Q: The target is ClpS, the bacterial adapter protein that delivers substrates to the ATP-dependent Clp protease, and the binder is a nanobody.

Target sequence: MSNNILRQPQLQVETEELKRLRARLLPPYRVILYDDDYNEMNYVVFVLLHCINNLSQAEAERIMLTAHLTGSAIAAVCPKETAEFYQERLLSYGLTATIEPE

Starting nanobody: DVQLVESGGGLVQAGGSLRLSCAASGFTFRVQAEYWGRQAPGKGREWVSGILVDTDGTAYASSVKGRFTISRDNAKNTLYLQMNNLKPEDTALYYCARVVYVGGVSFRYWGQGTQVTVSS

A model of the two together, with the target as the first chain:
């Protein structure tokens, strides 16, 4: 065990359990979409549908409307790295978004 | 001096076709998205169809799906909208828009628009 660095089947199992533990102990992040004056509402829906995985048409429309009516909306709740990816994609298509721990 | 110039509008009978063009000039940055919108008199702006460069994905407003086709000619730096089976409710000022992304900031550019009028 101590001198067998090239063999890691035990670490592979513990890595999966560590991933589960981290998911339970590390808070997910919110991706927050903000209202804007420049984008047509259905462009916002189009971008949301392509940028956020597994978002339905109805959910994207609700997010867009919530941002429009109240100033902001939660577009996703996900691990930090995924939230950073979503934020960058949304920004690159002309939407305004931030992330924060939940 | 970045510019988007639409052309190809006009008066057409219901059931007819038009092809709109949006010629882009002066752009040196990577394009993220291009789209067509329209605005009828007394109404808000309506997004019609778009292309996202990241996914090569296209989409259409439900009111035009199956009748309109968006396309792009990269060599000519021109966006097109083929409009078939036109209806009077398609009457509007059609404009193109382009989103570019540079250094963490996106910029949007809009054309002046081209009028489409569909008579019954």

Where is the site?

A: It spans target helix residues, including Tyr43, Phe46, His50, Glu88, Ser92 and Tyr93, and loop residues Asp37 to Glu40 and Gly94. Numbering is sequential along each chain, with no antibody scheme. All structures and outcomes here are computed, and none is confirmed by experiment.

Q: What does Y35V+A59V+Y101I do to the starting nanobody?

A: Predicted affinity decreases sharply. In the start, CDR1 Tyr35 hydrogen-bonds to target Glu40, CDR2 Ala59 rests against target Phe46, and CDR3 Tyr101 hydrogen-bonds to target Glu88. Losing both hydroxyls may matter, but this candidate has no reliable pose, and the changes cannot be separated.

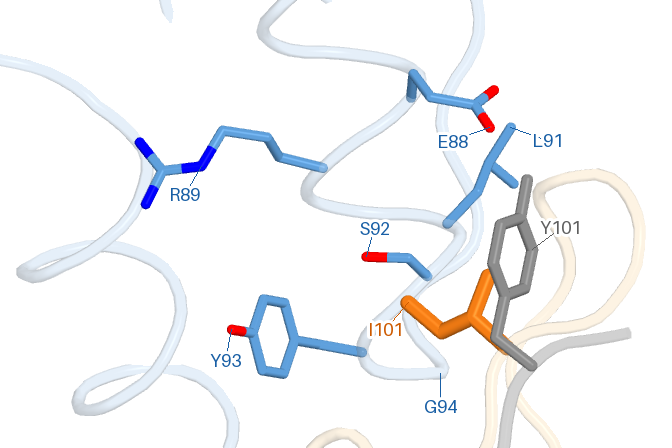
Y101I overlaid on the earlier pose near target Glu88 and Ser92, with the old side chain gray, the new one orange and target residues blue. In every panel, a dashed line is a polar contact in that particular model; the text follows the consensus of the predictions, so the two can differ.

Q: What about R108S?

A: It is expected to hurt badly. CDR3 Arg108 hydrogen-bonds to target Asn39, and serine is probably too short to reach. The candidate cannot be placed with confidence.

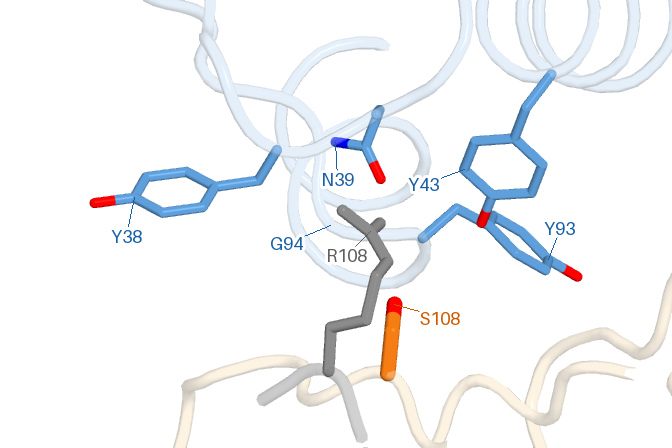
R108S near target Tyr38, Asn39 and Tyr43.

Q: And Y35W?

A: Predicted affinity is about the same, so the start remains the running best. Binder Trp35 keeps the contact with target Tyr43 but loses those with Glu40, while binder Arg108 gains one with target Tyr38. That hydrogen bond to Glu40 seems dispensable when a large ring remains.

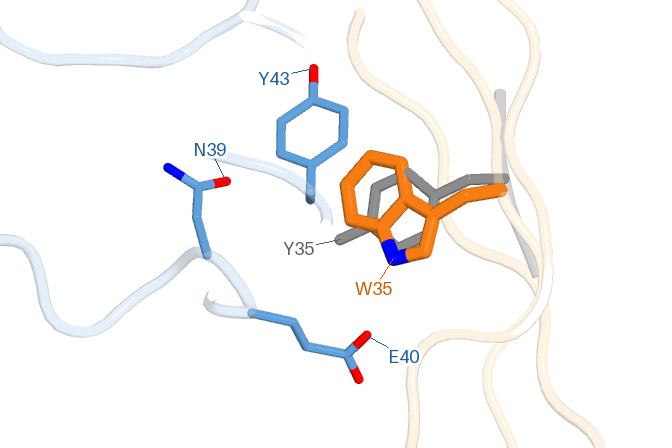
Y35W beside target Glu40 and Tyr43.

Q: How does R108N fare?

A: It is predicted to diminish binding greatly, leaving no trustworthy pose. Asparagine can form hydrogen bonds, so arginine's length or positive charge may be what suits the target loop around Asn39.

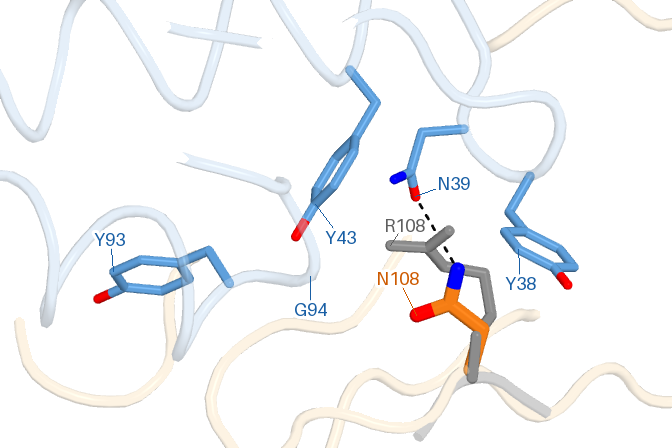
R108N near target Tyr38, Asn39 and Tyr43.

Q: What happens with V99A?

A: Predicted affinity decreases steeply. CDR3 Val99 lies against target Tyr93, and trimming it plausibly removes nonpolar support for that ring, though the new arrangement is uncertain.

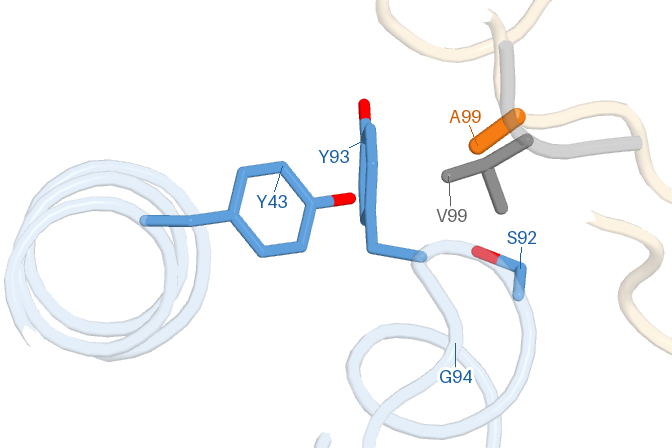
V99A beside target Tyr43 and Tyr93.

Q: Does Q32P make a difference?

A: Predicted affinity is essentially unchanged, and the change is not kept. In CDR1, proline gives up the hydrogen bond from Gln32 to target Ser92 but still contacts target Ser92 and Tyr93, suggesting that this bond is not essential.

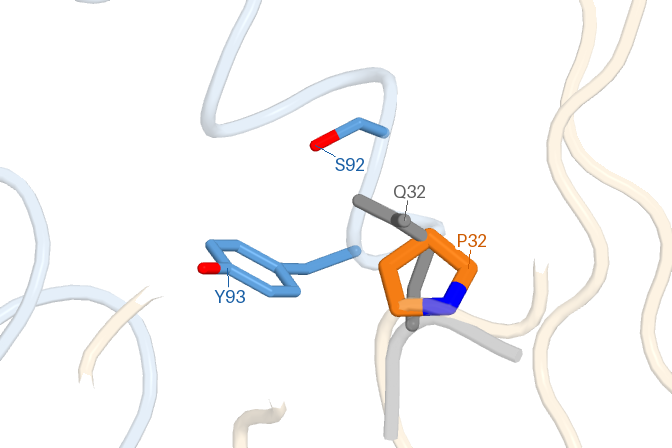
Q32P beside target Ser92 and Tyr93.

Q: What about L52I?

A: Predicted affinity increases greatly, making this the running best. CDR2 Ile52 meets the same target residues as leucine: Phe46, His50 and Tyr93. Elsewhere, framework Arg45 gains contact with target Glu40, CDR3 Ser106 hydrogen-bonds to the backbone of target Gly94, and CDR1 Ala33 leaves target Tyr43. Branching closer to the backbone may seat the nanobody differently.

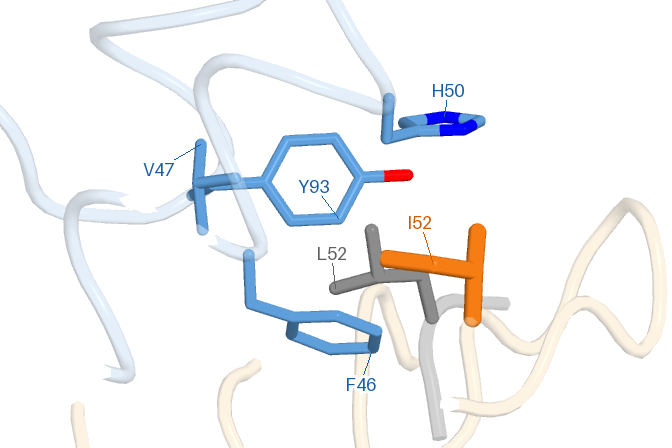
L52I among target Phe46, His50 and Tyr93.

Q: With Ile52 carried forward, what does A33Y do?

A: It is expected to hurt severely. Binder Ala33 sits against target Tyr93, where a tyrosine probably lacks room, although there is no dependable pose to show a clash.

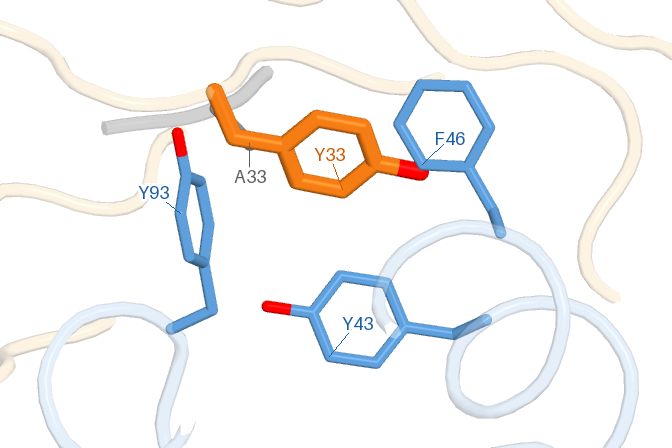
A33Y near target Tyr43, Phe46 and Tyr93.

Q: And I52D?

A: Predicted affinity decreases sharply, and the placement becomes uncertain. Binder Ile52 nestles among the rings of target Phe46, His50 and Tyr93, where burying a carboxylate would likely be costly.

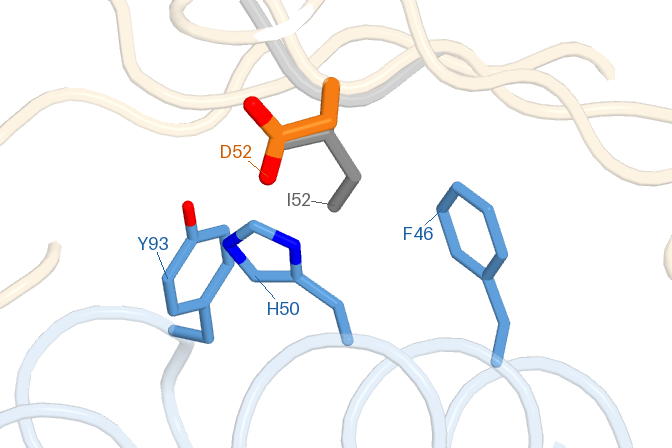
I52D overlaid on the earlier pose, with target Phe46, His50 and Tyr93.

Q: How does G57L+A59F compare?

A: This CDR2 pair is predicted to diminish binding. Binder Gly57 grazes target Phe46, whereas Leu57 has no stable contact. Binder Phe59 keeps target Phe46 and adds Leu49. Binder Ala33 and Arg108 also gain contacts, but Tyr35 stops packing against target Glu40. The added bulk may disturb the fit, with either change responsible.

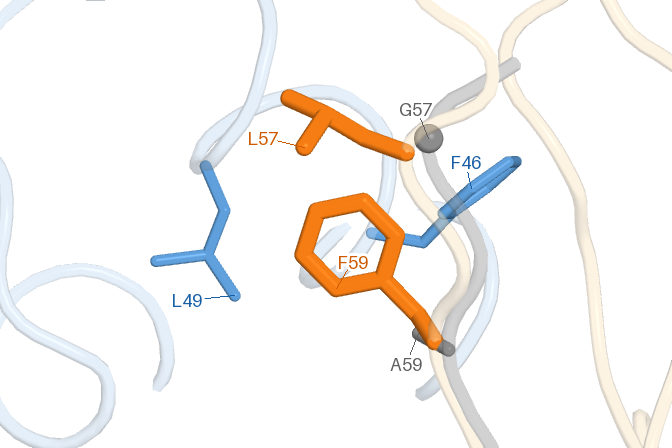
G57L+A59F near target Phe46 and Leu49.

Q: What about A33G?

A: Predicted affinity decreases. Without its methyl group, binder residue 33 only brushes target Tyr93, and glycine may also loosen CDR1. Taken with A33Y, this suggests a space suited to a small side chain.

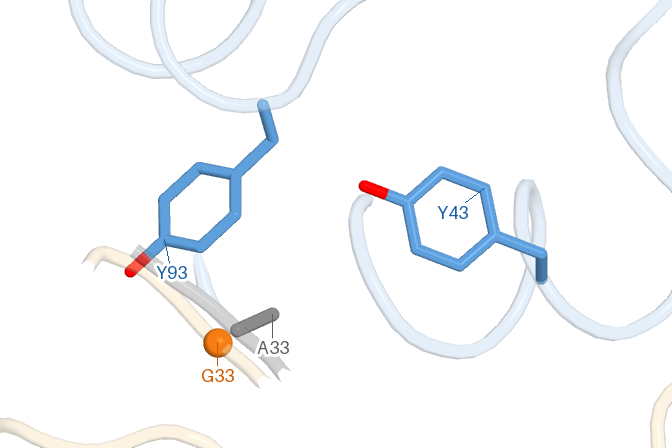
A33G beside target Tyr43 and Tyr93.

Q: What comes of Y35T+I52L+Y101H?

A: It is expected to hurt greatly. Binder Thr35 keeps target Tyr43 but loses Glu40, and binder His101 keeps target Ser92 but loses Glu88. Binder Arg45 loses its salt bridge to target Glu40 and its bond to the Tyr38 backbone, and new hydrogen bonds from binder Asp54 and Ser106 apparently fail to compensate. Binder Leu52 retains its neighbours but undoes the earlier gain, so the tyrosine changes cannot take all the blame.

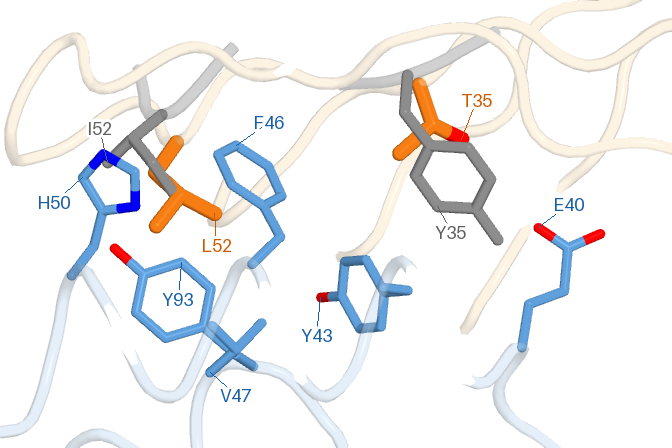
Y35T+I52L with target Glu40, Tyr43, Phe46, His50 and Tyr93.

Q: And G50I+R108N?

A: Predicted affinity decreases steeply, with no reliable pose. CDR2 Gly50 lies at the edge of target Phe46, which isoleucine might crowd. R108N replaces the partner of target Asn39 and is already unfavorable alone, so the effect of G50I is unknown.

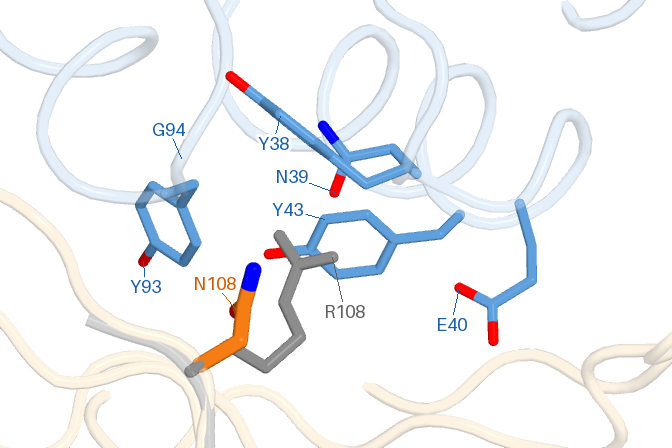
R108N overlaid on the earlier pose, with target Tyr38, Asn39 and Glu40.

Q: What does Q32I+G57D do?

A: It is predicted to diminish binding strongly. Binder Ile32 stays against target Ser92 and Tyr93 without the hydrogen bond, while binder Asp57 skims target Phe46 and now His50. Q32P loses the same bond harmlessly, so the contacts do not explain this result.

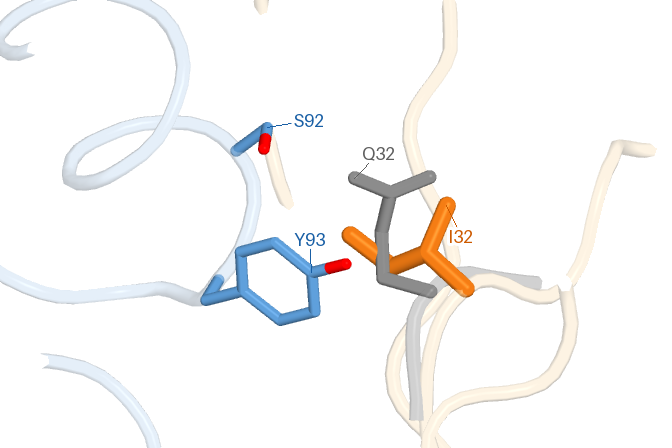
Q32I beside target Ser92 and Tyr93.

Q: How about G50Y+R108L?

A: The pair is expected to hurt badly, and its pose is unresolved. A leucine side chain cannot replace the hydrogen bond from binder Arg108 to target Asn39, and tyrosine may be too large where glycine just reaches target Phe46. Neither change is isolated.

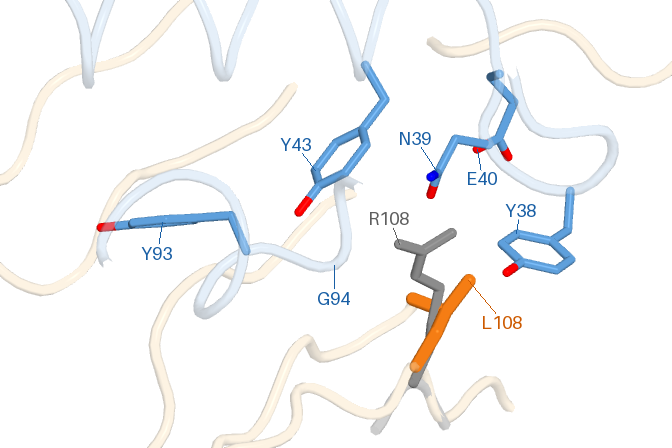
R108L overlaid on the earlier pose, with target Tyr38, Asn39 and Glu40.

Q: And Y101I+S106D?

A: Predicted affinity decreases greatly. In the running best, binder Tyr101 hydrogen-bonds to target Glu88, and binder Ser106 to the backbone of target Gly94. Isoleucine lacks the hydroxyl, and aspartate may be repelled by Glu88, but without a credible pose both explanations are tentative.

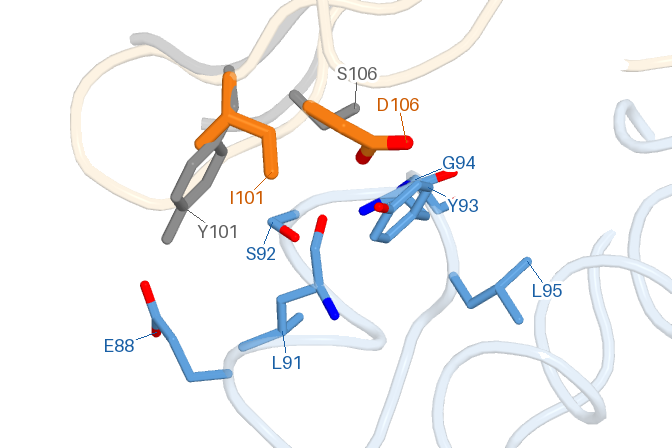
Y101I+S106D overlaid on the earlier pose, with target Glu88, Ser92 and Gly94.

Q: What happens with V31A+D54E?

A: It is expected to help, and becomes the running best. CDR1 residue 31 has no lasting target contact before or after. CDR2 Asp54 lightly touches target His50 and Tyr93, and Glu54 only Tyr93. These contacts leave the gain unexplained.

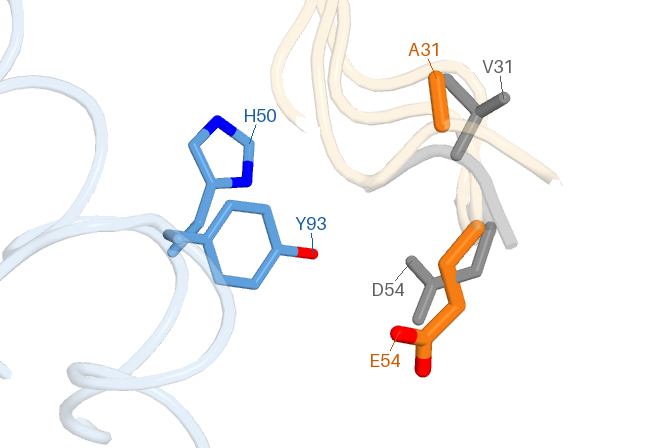
V31A+D54E with target His50 and Tyr93.

Q: On that background, what does I52Y+T55D+T58I do?

A: It is predicted to boost binding, and all three CDR2 changes are kept. Binder Tyr52 still lies against target Phe46 and His50, gives up Tyr93, and adds a hydrogen bond to the Phe46 backbone. Binder Asp55 grazes target His50 as threonine does, while binder residue 58 loses its faint contact with target Phe46. The new hydrogen bond is a plausible contributor, but no candidate isolates it.

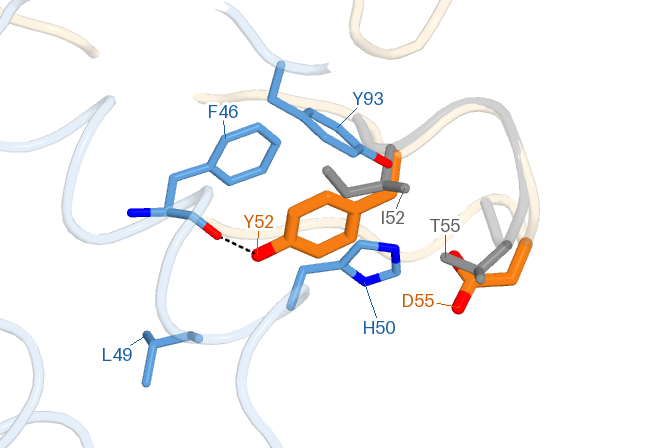
I52Y+T55D near target Phe46, Leu49, His50 and Tyr93.

Q: Which design is best overall?

A: The one carrying V31A+L52Y+D54E+T55D+T58I, with predicted affinity far above the start and a confidently modelled interface. In this design, binder Glu54 also hydrogen-bonds to target His50 and forms a salt bridge with target Arg89.

Its sequence: DVQLVESGGGLVQAGGSLRLSCAASGFTFRAQAEYWGRQAPGKGREWVSGIYVEDDGIAYASSVKGRFTISRDNAKNTLYLQMNNLKPEDTALYYCARVVYVGGVSFRYWGQGTQVTVSS

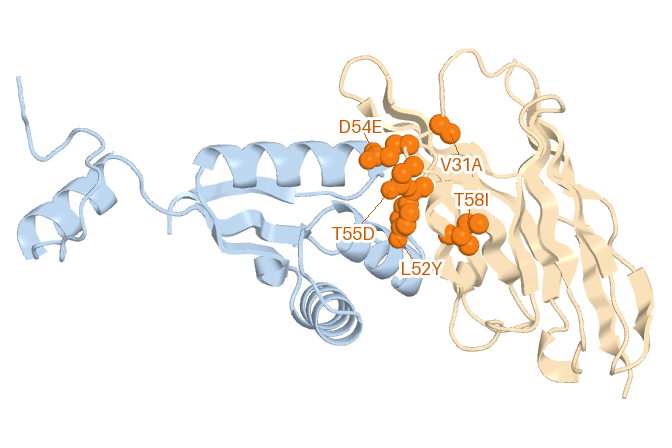
The whole final complex, with the target pale blue, the binder pale orange and side chains that differ from the start as orange spheres.

Q: What does this target want from a binder?

A: The predictions favor a close fit to the target's rings: Tyr43, Phe46, His50 and Tyr93. On the binder, that means small Ala33, nonpolar Val99, and isoleucine at 52, or tyrosine alongside Asp55 and Ile58. An aromatic residue at 35 completes this surface with Ala59 and framework Trp47, which is never varied.

Around it, they favor polar side chains with reach, most clearly binder Arg108 facing target Asn39. Binder Tyr101 with target Glu88, binder Arg45 with target Glu40, and binder Glu54 with target Arg89 fit this pattern, though their separate contributions are untested.

They disfavor shortening binder Arg108 or Val99, aspartate at 52, and either tyrosine or glycine at 33. Candidates that replace binder Gly50 or Gly57 also fare poorly, but always with other changes present.